The binding site on the colicin D immunity protein domain-containing protein from Saprospira grandis poses a mixed chemical problem. Its helices display aliphatic side chains among aspartates, a glutamine and an arginine, so a binder has to cover greasy surface while accommodating the polar groups beside it. The binder here is a nanobody of 116 residues. All structures and binding effects described are computed, and none has been measured.

Target sequence: MLKKIATDINRLADMIWGEDYYDETEIDEFATAIDVDLGLYQLDSRKRYDPELEELRLKFIKILADWESIR

Starting nanobody: QVQLQESGGGLVQAGGSLRLSCAASGNTRIIQATGWYRQAPGKEREFVAGIAREKTDYADSVKGRFTISRDNAKNTVYLQMNSLKPEDTAVYYCAALLFYTPTEYWGQGTQVTVSS

A model of the two together, with the target as the first chain:
């Protein structure tokens, strides 16, 4: 699960800043899917305080903030 | 600020059913995910079920017996518990995880007791 979330976060960044065009709806829908998976993963108390998860969560939040600032 | 209030706990015979409710109030728009947890005496709190938007997840021990759902109009998350077993006896808690912060809000818990 964390590998998939990490991959999807990197893909989100590429959708926003990469060479190919994606419209705002496509970016928003993909970001929402990541948010849902991250939320469900964090609900498992055995995984909630994983340092790798914390790193990914902070990266995702930063990408969303940057996206909001340019849209 | 989010407040959570559980209800619906009680005493039930094995094989019976209960529906727990987790009513949220306050700034509920920032809730990323809601989960149910339980803690039996002398054991650590364990995950039971969770919901984020349309997706749900369950602990293996409850799959097929418990169903989590949400009524957005009432800001309430439900846990339908069927085919209850004595090992389901615990205090059940709901918790809300927020999107922009590692802050979590917990209810005070509701007792579920399943007699054999």
């Amino acid at each position: 699960m964390l590998k998939k979330i990490a991959t999807d976060i990197n893909r989100l960044a590429d959708m926003i800043w990469g060479e190919d065009y994606y419209d705002e709806t496509e970016i928003d829908e993909f970001a929402t899917a990541i948010d849902v998976d991250l939320g469900l993963y964090q609900l498992d108390s055995r995984k909630r305080y994983d340092p790798e998860l914390e790193e990914l969560r902070l990266k995702f939040i930063k990408i969303l903030a940057d996206w909001e600032s340019i849209r | 600020q989010v407040q959570l209030q559980e209800s619906g706990g009680g005493l039930v015979q094995a094989g019976g059913s209960l529906r727990l409710s987790c009513a949220a109030s306050g700034n509920t728009r920032i809730i990323q995910a809601t989960g149910w947890y339980r803690q039996a005496p002398g054991k650590e709190r364990e995950f039971v079920a969770g919901i984020a938007r349309e997706k749900t997840d369950y602990a293996d021990s409850v799959k097929g017996r418990f169903t989590i759902s949400r009524d957005n109009a009432k800001n309430t998350v439900y846990l339908q518990m069927n085919s209850l077993k004595p090992e389901d006896t615990a205090v059940y808690y709901c918790a809300a995880l927020l999107f922009y912060t590692p802050t979590e809000y917990w209810g005070q818990g509701t007792q579920v007791t399943v007699s054999s």

Numbering runs sequentially along each chain, without an antibody scheme. Each round is compared with the parent, the best design up to that point.

Round 1 puts glycine in place of Arg53, a CDR2 residue lying against the target's Thr32 and Val36. Predicted affinity is higher, and the variant becomes the parent. Gly53 only grazes Val36, and the binder's Phe47 loses contact with target Asp44. The arginine had no salt bridge, so it may have cost more to confine than its packing repaid.

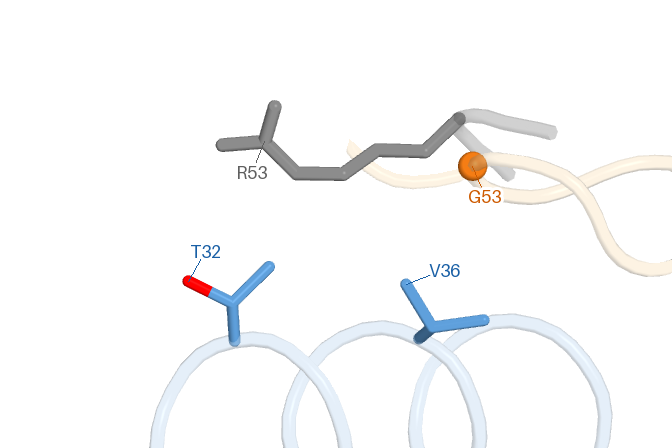
Glycine in place of Arg53 near target Thr32 and Val36, with the old side chain gray, the new one orange and target residues blue. Here and below, any dashes link polar atoms that lie close in one sampled model; the text counts only contacts that most of the models share.

Round 2 tries arginine in place of CDR3's Pro102, which just brushes target Arg57. The prediction is essentially unchanged, and the parent stays. Arg102 forms a salt bridge with the target's Glu54 but also sits against the target's Arg57. Attraction and repulsion may cancel, despite added contacts elsewhere.

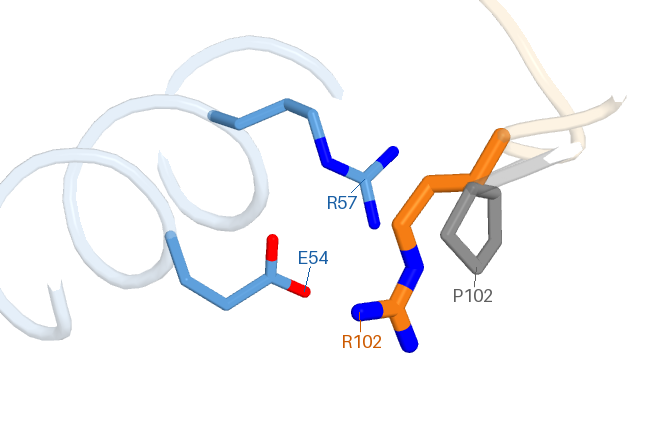
Arginine in place of Pro102, with target Glu54 and Arg57.

Round 3 places arginine in place of Phe99, a CDR3 residue resting on target Asp35, Phe60 and Leu64. The modelled interface improves, and Arg99 is carried forward. It gives up the two hydrophobic partners and forms a salt bridge with Asp35. A cation probably suits that carboxylate better than a phenyl ring does.

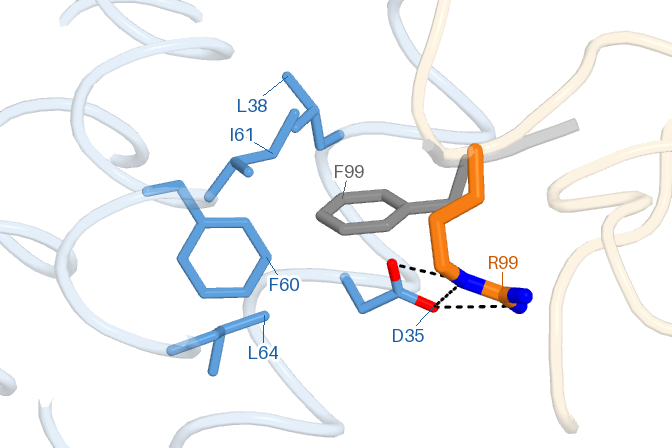
Arginine in place of Phe99, with target Asp35, Phe60 and Leu64.

In round 4, lysine stands in place of the binder's Asp57, in CDR2, which lightly touches target Leu40. Predicted affinity holds level, and the swap is set aside. The lysine skims Leu40 and target Asp44 without forming a salt bridge, which may be why reversing the charge achieves so little.

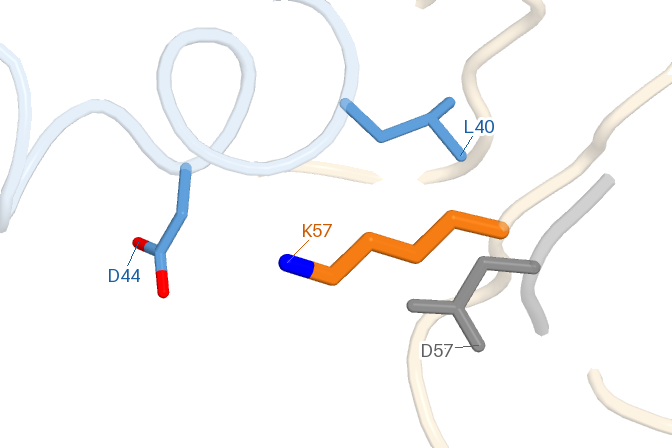
Lysine in place of the binder's Asp57, with target Leu40 and Asp44.

Round 5 introduces aspartate in place of Gly50, a CDR2 position in faint contact with target Leu40 and Leu43. The result is a large predicted loss, so Gly50 remains. The variant cannot be placed reliably on the target. A carboxylate forced against two leucines would plausibly suffer both crowding and loss of hydration.

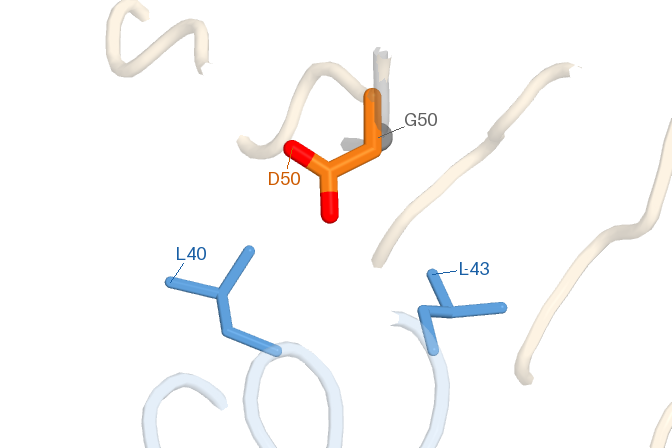
Aspartate in place of Gly50, with target Leu40 and Leu43.

Round 6 has serine in place of Gln32. This CDR1 glutamine hydrogen-bonds to target Gln42 and to the side chain and backbone of target Asp35, and lies against Gly39. The variant scores below the parent and is dropped. Serine only grazes Asp35 and Gly39, apparently too short to keep the bonds in this arrangement. New packing of the binder's Tyr100 against target Phe60 and Leu64 does not make up the difference.

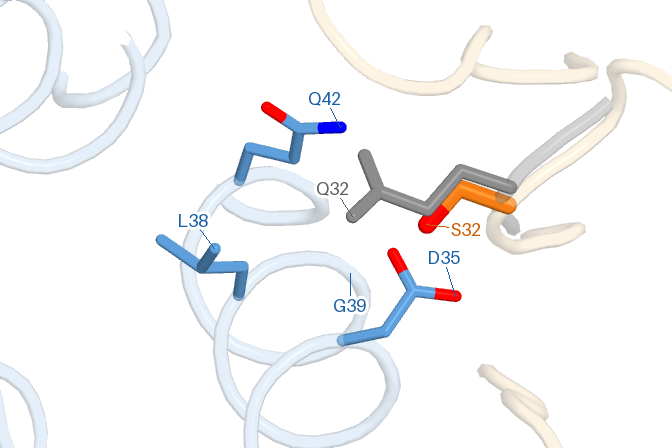
Serine in place of Gln32, with target Asp35, Gly39 and Gln42.

Round 7 tests alanine in place of Leu97, the CDR3 residue that meets target Gln42, Leu43 and Arg48. Predicted affinity is far lower, and leucine stays. Alanine still touches Gln42 and Leu43 but not Arg48, while the binder's Gln32 loses its bond to Gln42. A methyl group probably underfills the space that leucine occupies.

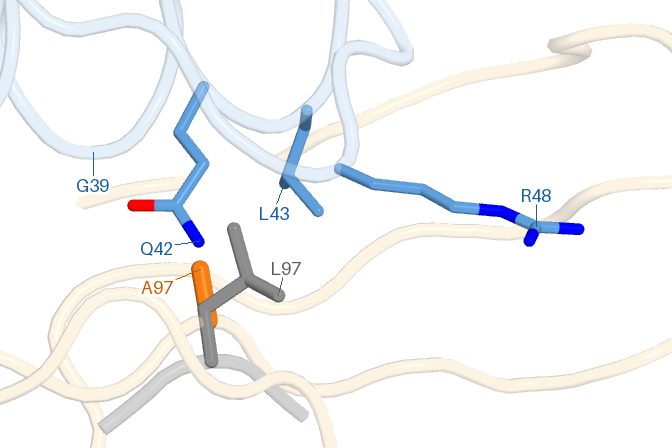
Alanine in place of Leu97, with target Gln42, Leu43 and Arg48.

Round 8 combines arginine in place of the binder's Gly35, in CDR1, with phenylalanine in place of Leu97. The glycine grazes target Leu43, which the leucine contacts along with Gln42 and Arg48. The modelled interface deteriorates sharply, and both swaps are discarded. No dependable binding geometry emerges. Added bulk around Leu43 is a likely cause, though either swap could be responsible.

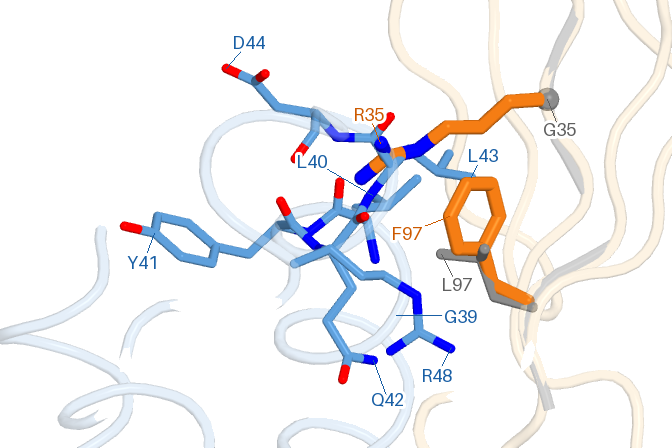
Arginine in place of Gly35 and phenylalanine in place of Leu97, laid onto the parent's pose near target Gln42, Leu43 and Arg48.

Round 9 pairs lysine in place of the binder's Asp57 with glycine in place of Pro102. The aspartate brushes target Leu40, and the proline skims target Arg48, Tyr49 and Arg57. Together they give a predicted gain and form the new parent. Lys57 now makes a salt bridge with target Asp44, and the Gly102 backbone hydrogen-bonds to target Gln42. The binder's Tyr100 gains a backbone bond to target Asp35, while its Gln32 lets go of Gln42, Gly39 and the Asp35 backbone. Replacing proline frees a backbone NH and loosens the loop, which may let the interface resettle. Lysine alone made no difference, but glycine is untested alone, so the credit belongs to the pair.

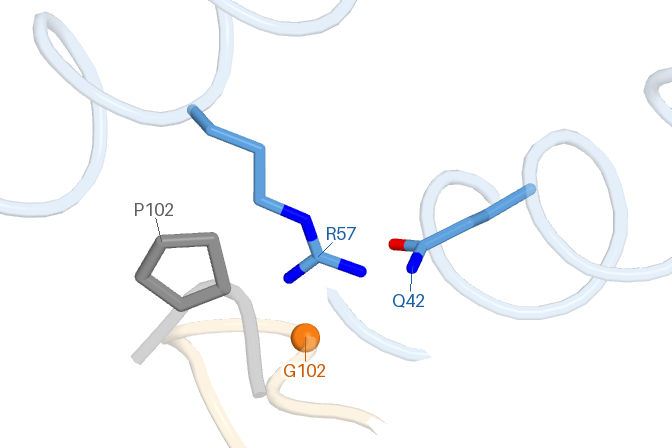
Glycine in place of Pro102 near target Gln42 and Arg57, with the old binder laid onto the new pose.

Round 10 brings tyrosine in place of Leu97 and asparagine in place of Tyr100, both in CDR3. The leucine rests on target Gly39, Gln42 and Leu43. Tyr100 lies against target Asp35, Phe60 and Leu64, with backbone bonds to Asp35 and Arg57. This variant scores far below the parent, which is retained. Tyr97 keeps Gln42 and Leu43, but Asn100 touches only target Ile61, and the binder's framework residues Tyr37 and Phe47 lose some packing. Lost aromatic cover and crowding at position 97 could both contribute.

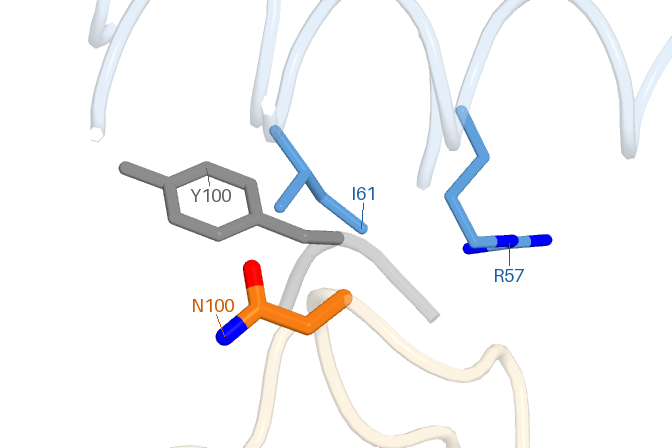
Asparagine in place of Tyr100 near target Arg57 and Ile61, with the old binder laid onto the new pose.

Round 11 uses leucine in place of Tyr100 alone, again replacing the ring that covers target Asp35, Phe60 and Leu64. There is a predicted loss, and tyrosine is kept. Leu100 retains only the backbone bond to target Arg57. Hydrophobicity alone seems insufficient, and the patch probably needs the reach and flat face of a ring.

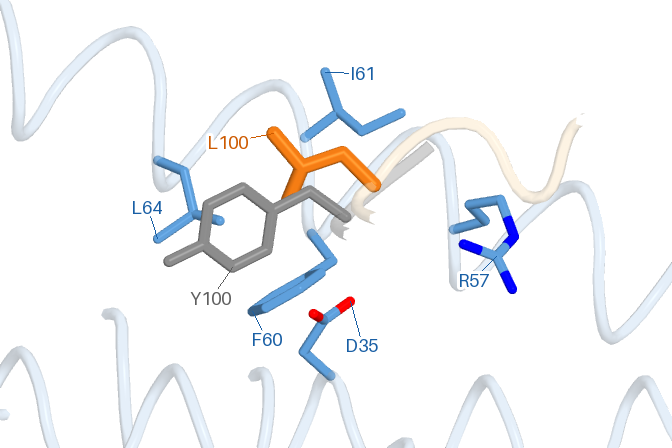
Leucine in place of Tyr100, with target Asp35, Arg57, Phe60 and Leu64.

Round 12 sets tyrosine in place of Gln32, which now contacts only target Asp35, through packing and a hydrogen bond. Predicted affinity falls steeply, and the swap is rejected. The ring lies against target Thr32 and Val36 instead, and the binder's Arg99 gains a bond to that threonine. Tyrosine may be too large to serve as a partner for Asp35 here.

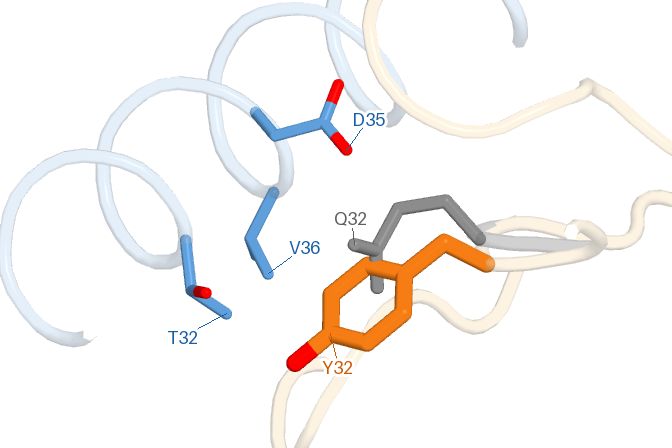
Tyrosine in place of Gln32, with target Thr32, Asp35 and Val36.

Round 13 puts methionine in place of Ala52, whose CDR2 methyl group nestles against target Val36 and Leu40. A large predicted loss follows, leaving the parent in place. The model finds no trustworthy arrangement for the complex. Methionine is suitably nonpolar, so its length is the likelier problem.

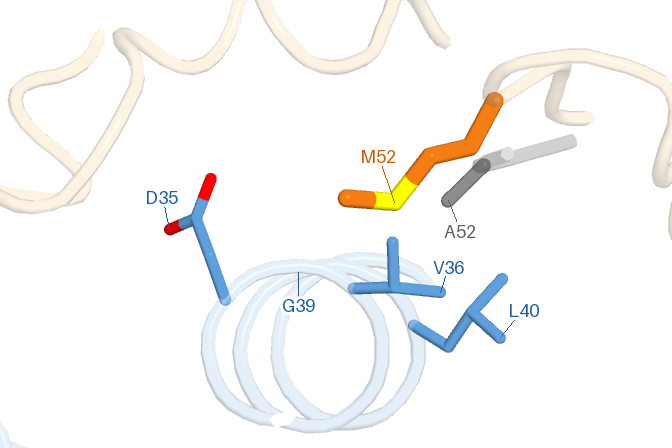
Methionine in place of Ala52, with target Val36 and Leu40.

Round 14 tries aspartate in place of Gly102, whose backbone bonds to target Gln42. The modelled interface deteriorates, so glycine stays. Asp102 still bonds to Gln42 but brings its charge close to the target's Glu54, and the binder's Tyr100 loses its hold on target Asp35 and Phe60. Repulsion and a displaced loop probably outweigh the contacts regained by the binder's Gln32 and Arg99.

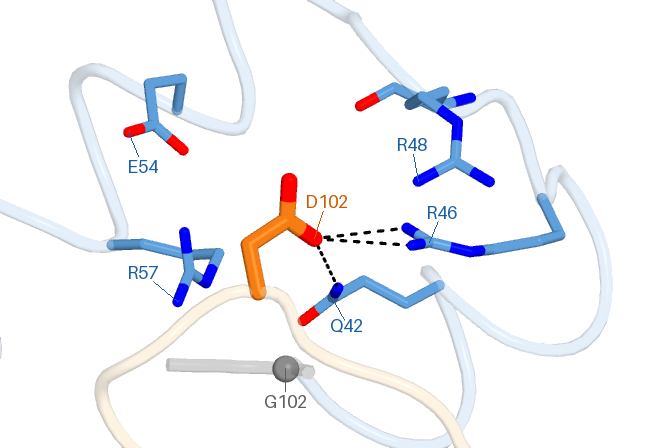
Aspartate in place of Gly102 near target Gln42 and Glu54, with the old binder laid onto the new pose.

Round 15 returns to serine in place of Gln32, which in this parent touches and hydrogen-bonds to target Asp35 only. The variant scores above the parent and replaces it. Serine keeps a hydrogen bond to Asp35. In round 6 this swap sacrificed a wider network, but that network has been absent since round 9. A short hydroxyl side chain may now supply the remaining bond with less flexibility to give up.

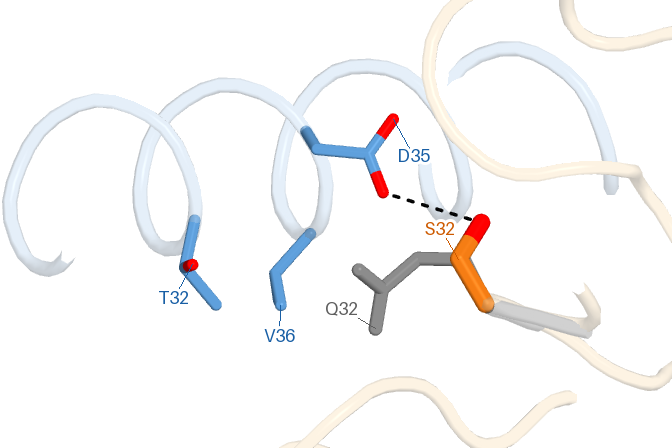
Serine in place of Gln32, with target Thr32, Asp35 and Val36.

Round 16 joins tyrosine in place of CDR1's Ala33 with glycine in place of Ala52. The first alanine sits against target Gly39, the second against Val36 and Leu40. Predicted affinity is much lower, and neither swap is kept. The binder's position becomes uncertain. A ring may not fit so close to the helix, and glycine removes a packing methyl group, but the two effects cannot be separated.

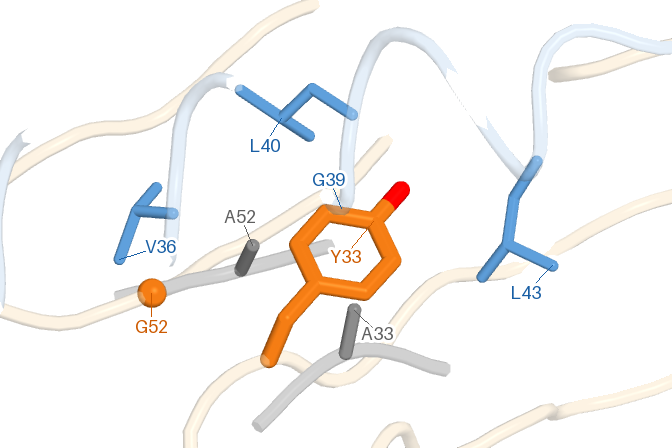
Tyrosine in place of Ala33 and glycine in place of Ala52, with target Val36, Gly39 and Leu40.

Round 17 introduces proline in place of Ser32 and glycine in place of Arg99. The serine hydrogen-bonds to target Asp35, which the arginine by now only grazes. The pair brings a large predicted loss and is abandoned. No convincing complex is modelled. Both swaps remove polar groups near Asp35 and alter backbone flexibility, so several causes are possible.

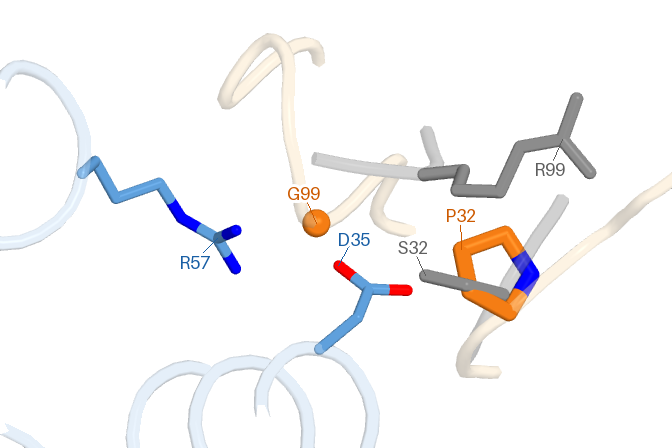
Proline in place of Ser32 and glycine in place of Arg99, laid onto the parent's pose near target Asp35 and Arg57.

Round 18 has aspartate in place of the binder's Glu54, a CDR2 residue with no persistent target contact. The variant scores level with the parent, which stands. Aspartate finds no lasting partner either, consistent with a position that contributes little to the interface.

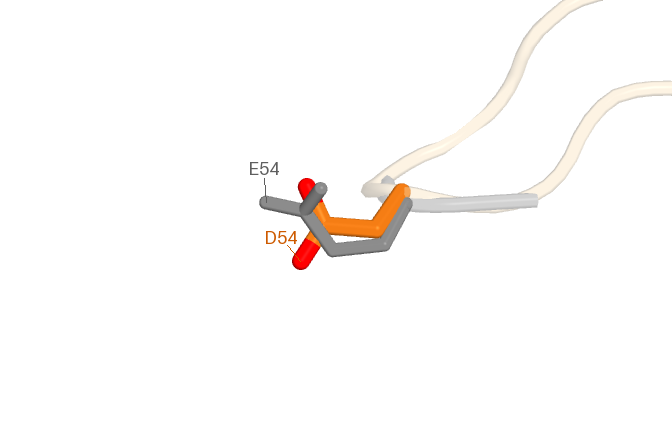
Aspartate in place of the binder's Glu54, with no target residue close enough to draw.

The best design is the one from round 15, carrying Ser32, Gly53, Lys57, Arg99 and Gly102. It scores far above the starting nanobody, and its interface is predicted with confidence.

Final nanobody: QVQLQESGGGLVQAGGSLRLSCAASGNTRIISATGWYRQAPGKEREFVAGIAGEKTKYADSVKGRFTISRDNAKNTVYLQMNSLKPEDTAVYYCAALLRYTGTEYWGQGTQVTVSS

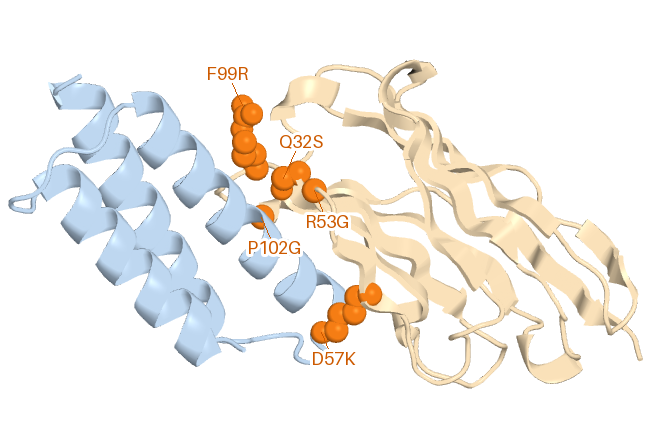
The final complex, with the target pale blue, the binder pale orange and side chains that differ from the start as orange spheres.

The predictions favor a close, nonpolar fit over the target's Val36, Gly39, Leu40 and Leu43. On the binder, that means small residues at positions 33, 35, 50, 52 and 53, leucine at 97, and framework Tyr37 and Phe47 against Leu43. An aromatic ring at binder position 100 is favored for covering target Phe60 and Leu64.

Around this core, the predictions favor partners for the target's polar groups. The binder's Lys55 and Lys57 pair with target Asp37 and Asp44. Its Ser32 bonds to target Asp35, with Arg99 nearby, while its Gly102 backbone and Glu104 engage target Gln42. The preference for serine at 32 depends on the surrounding design.

The predictions disfavor added bulk at binder positions 32 and 52, alanine at 97, leucine at 100, and a carboxylate at 50 or 102. Larger residues at 33, 35 and 97 are also suspect, although they appear only in paired swaps.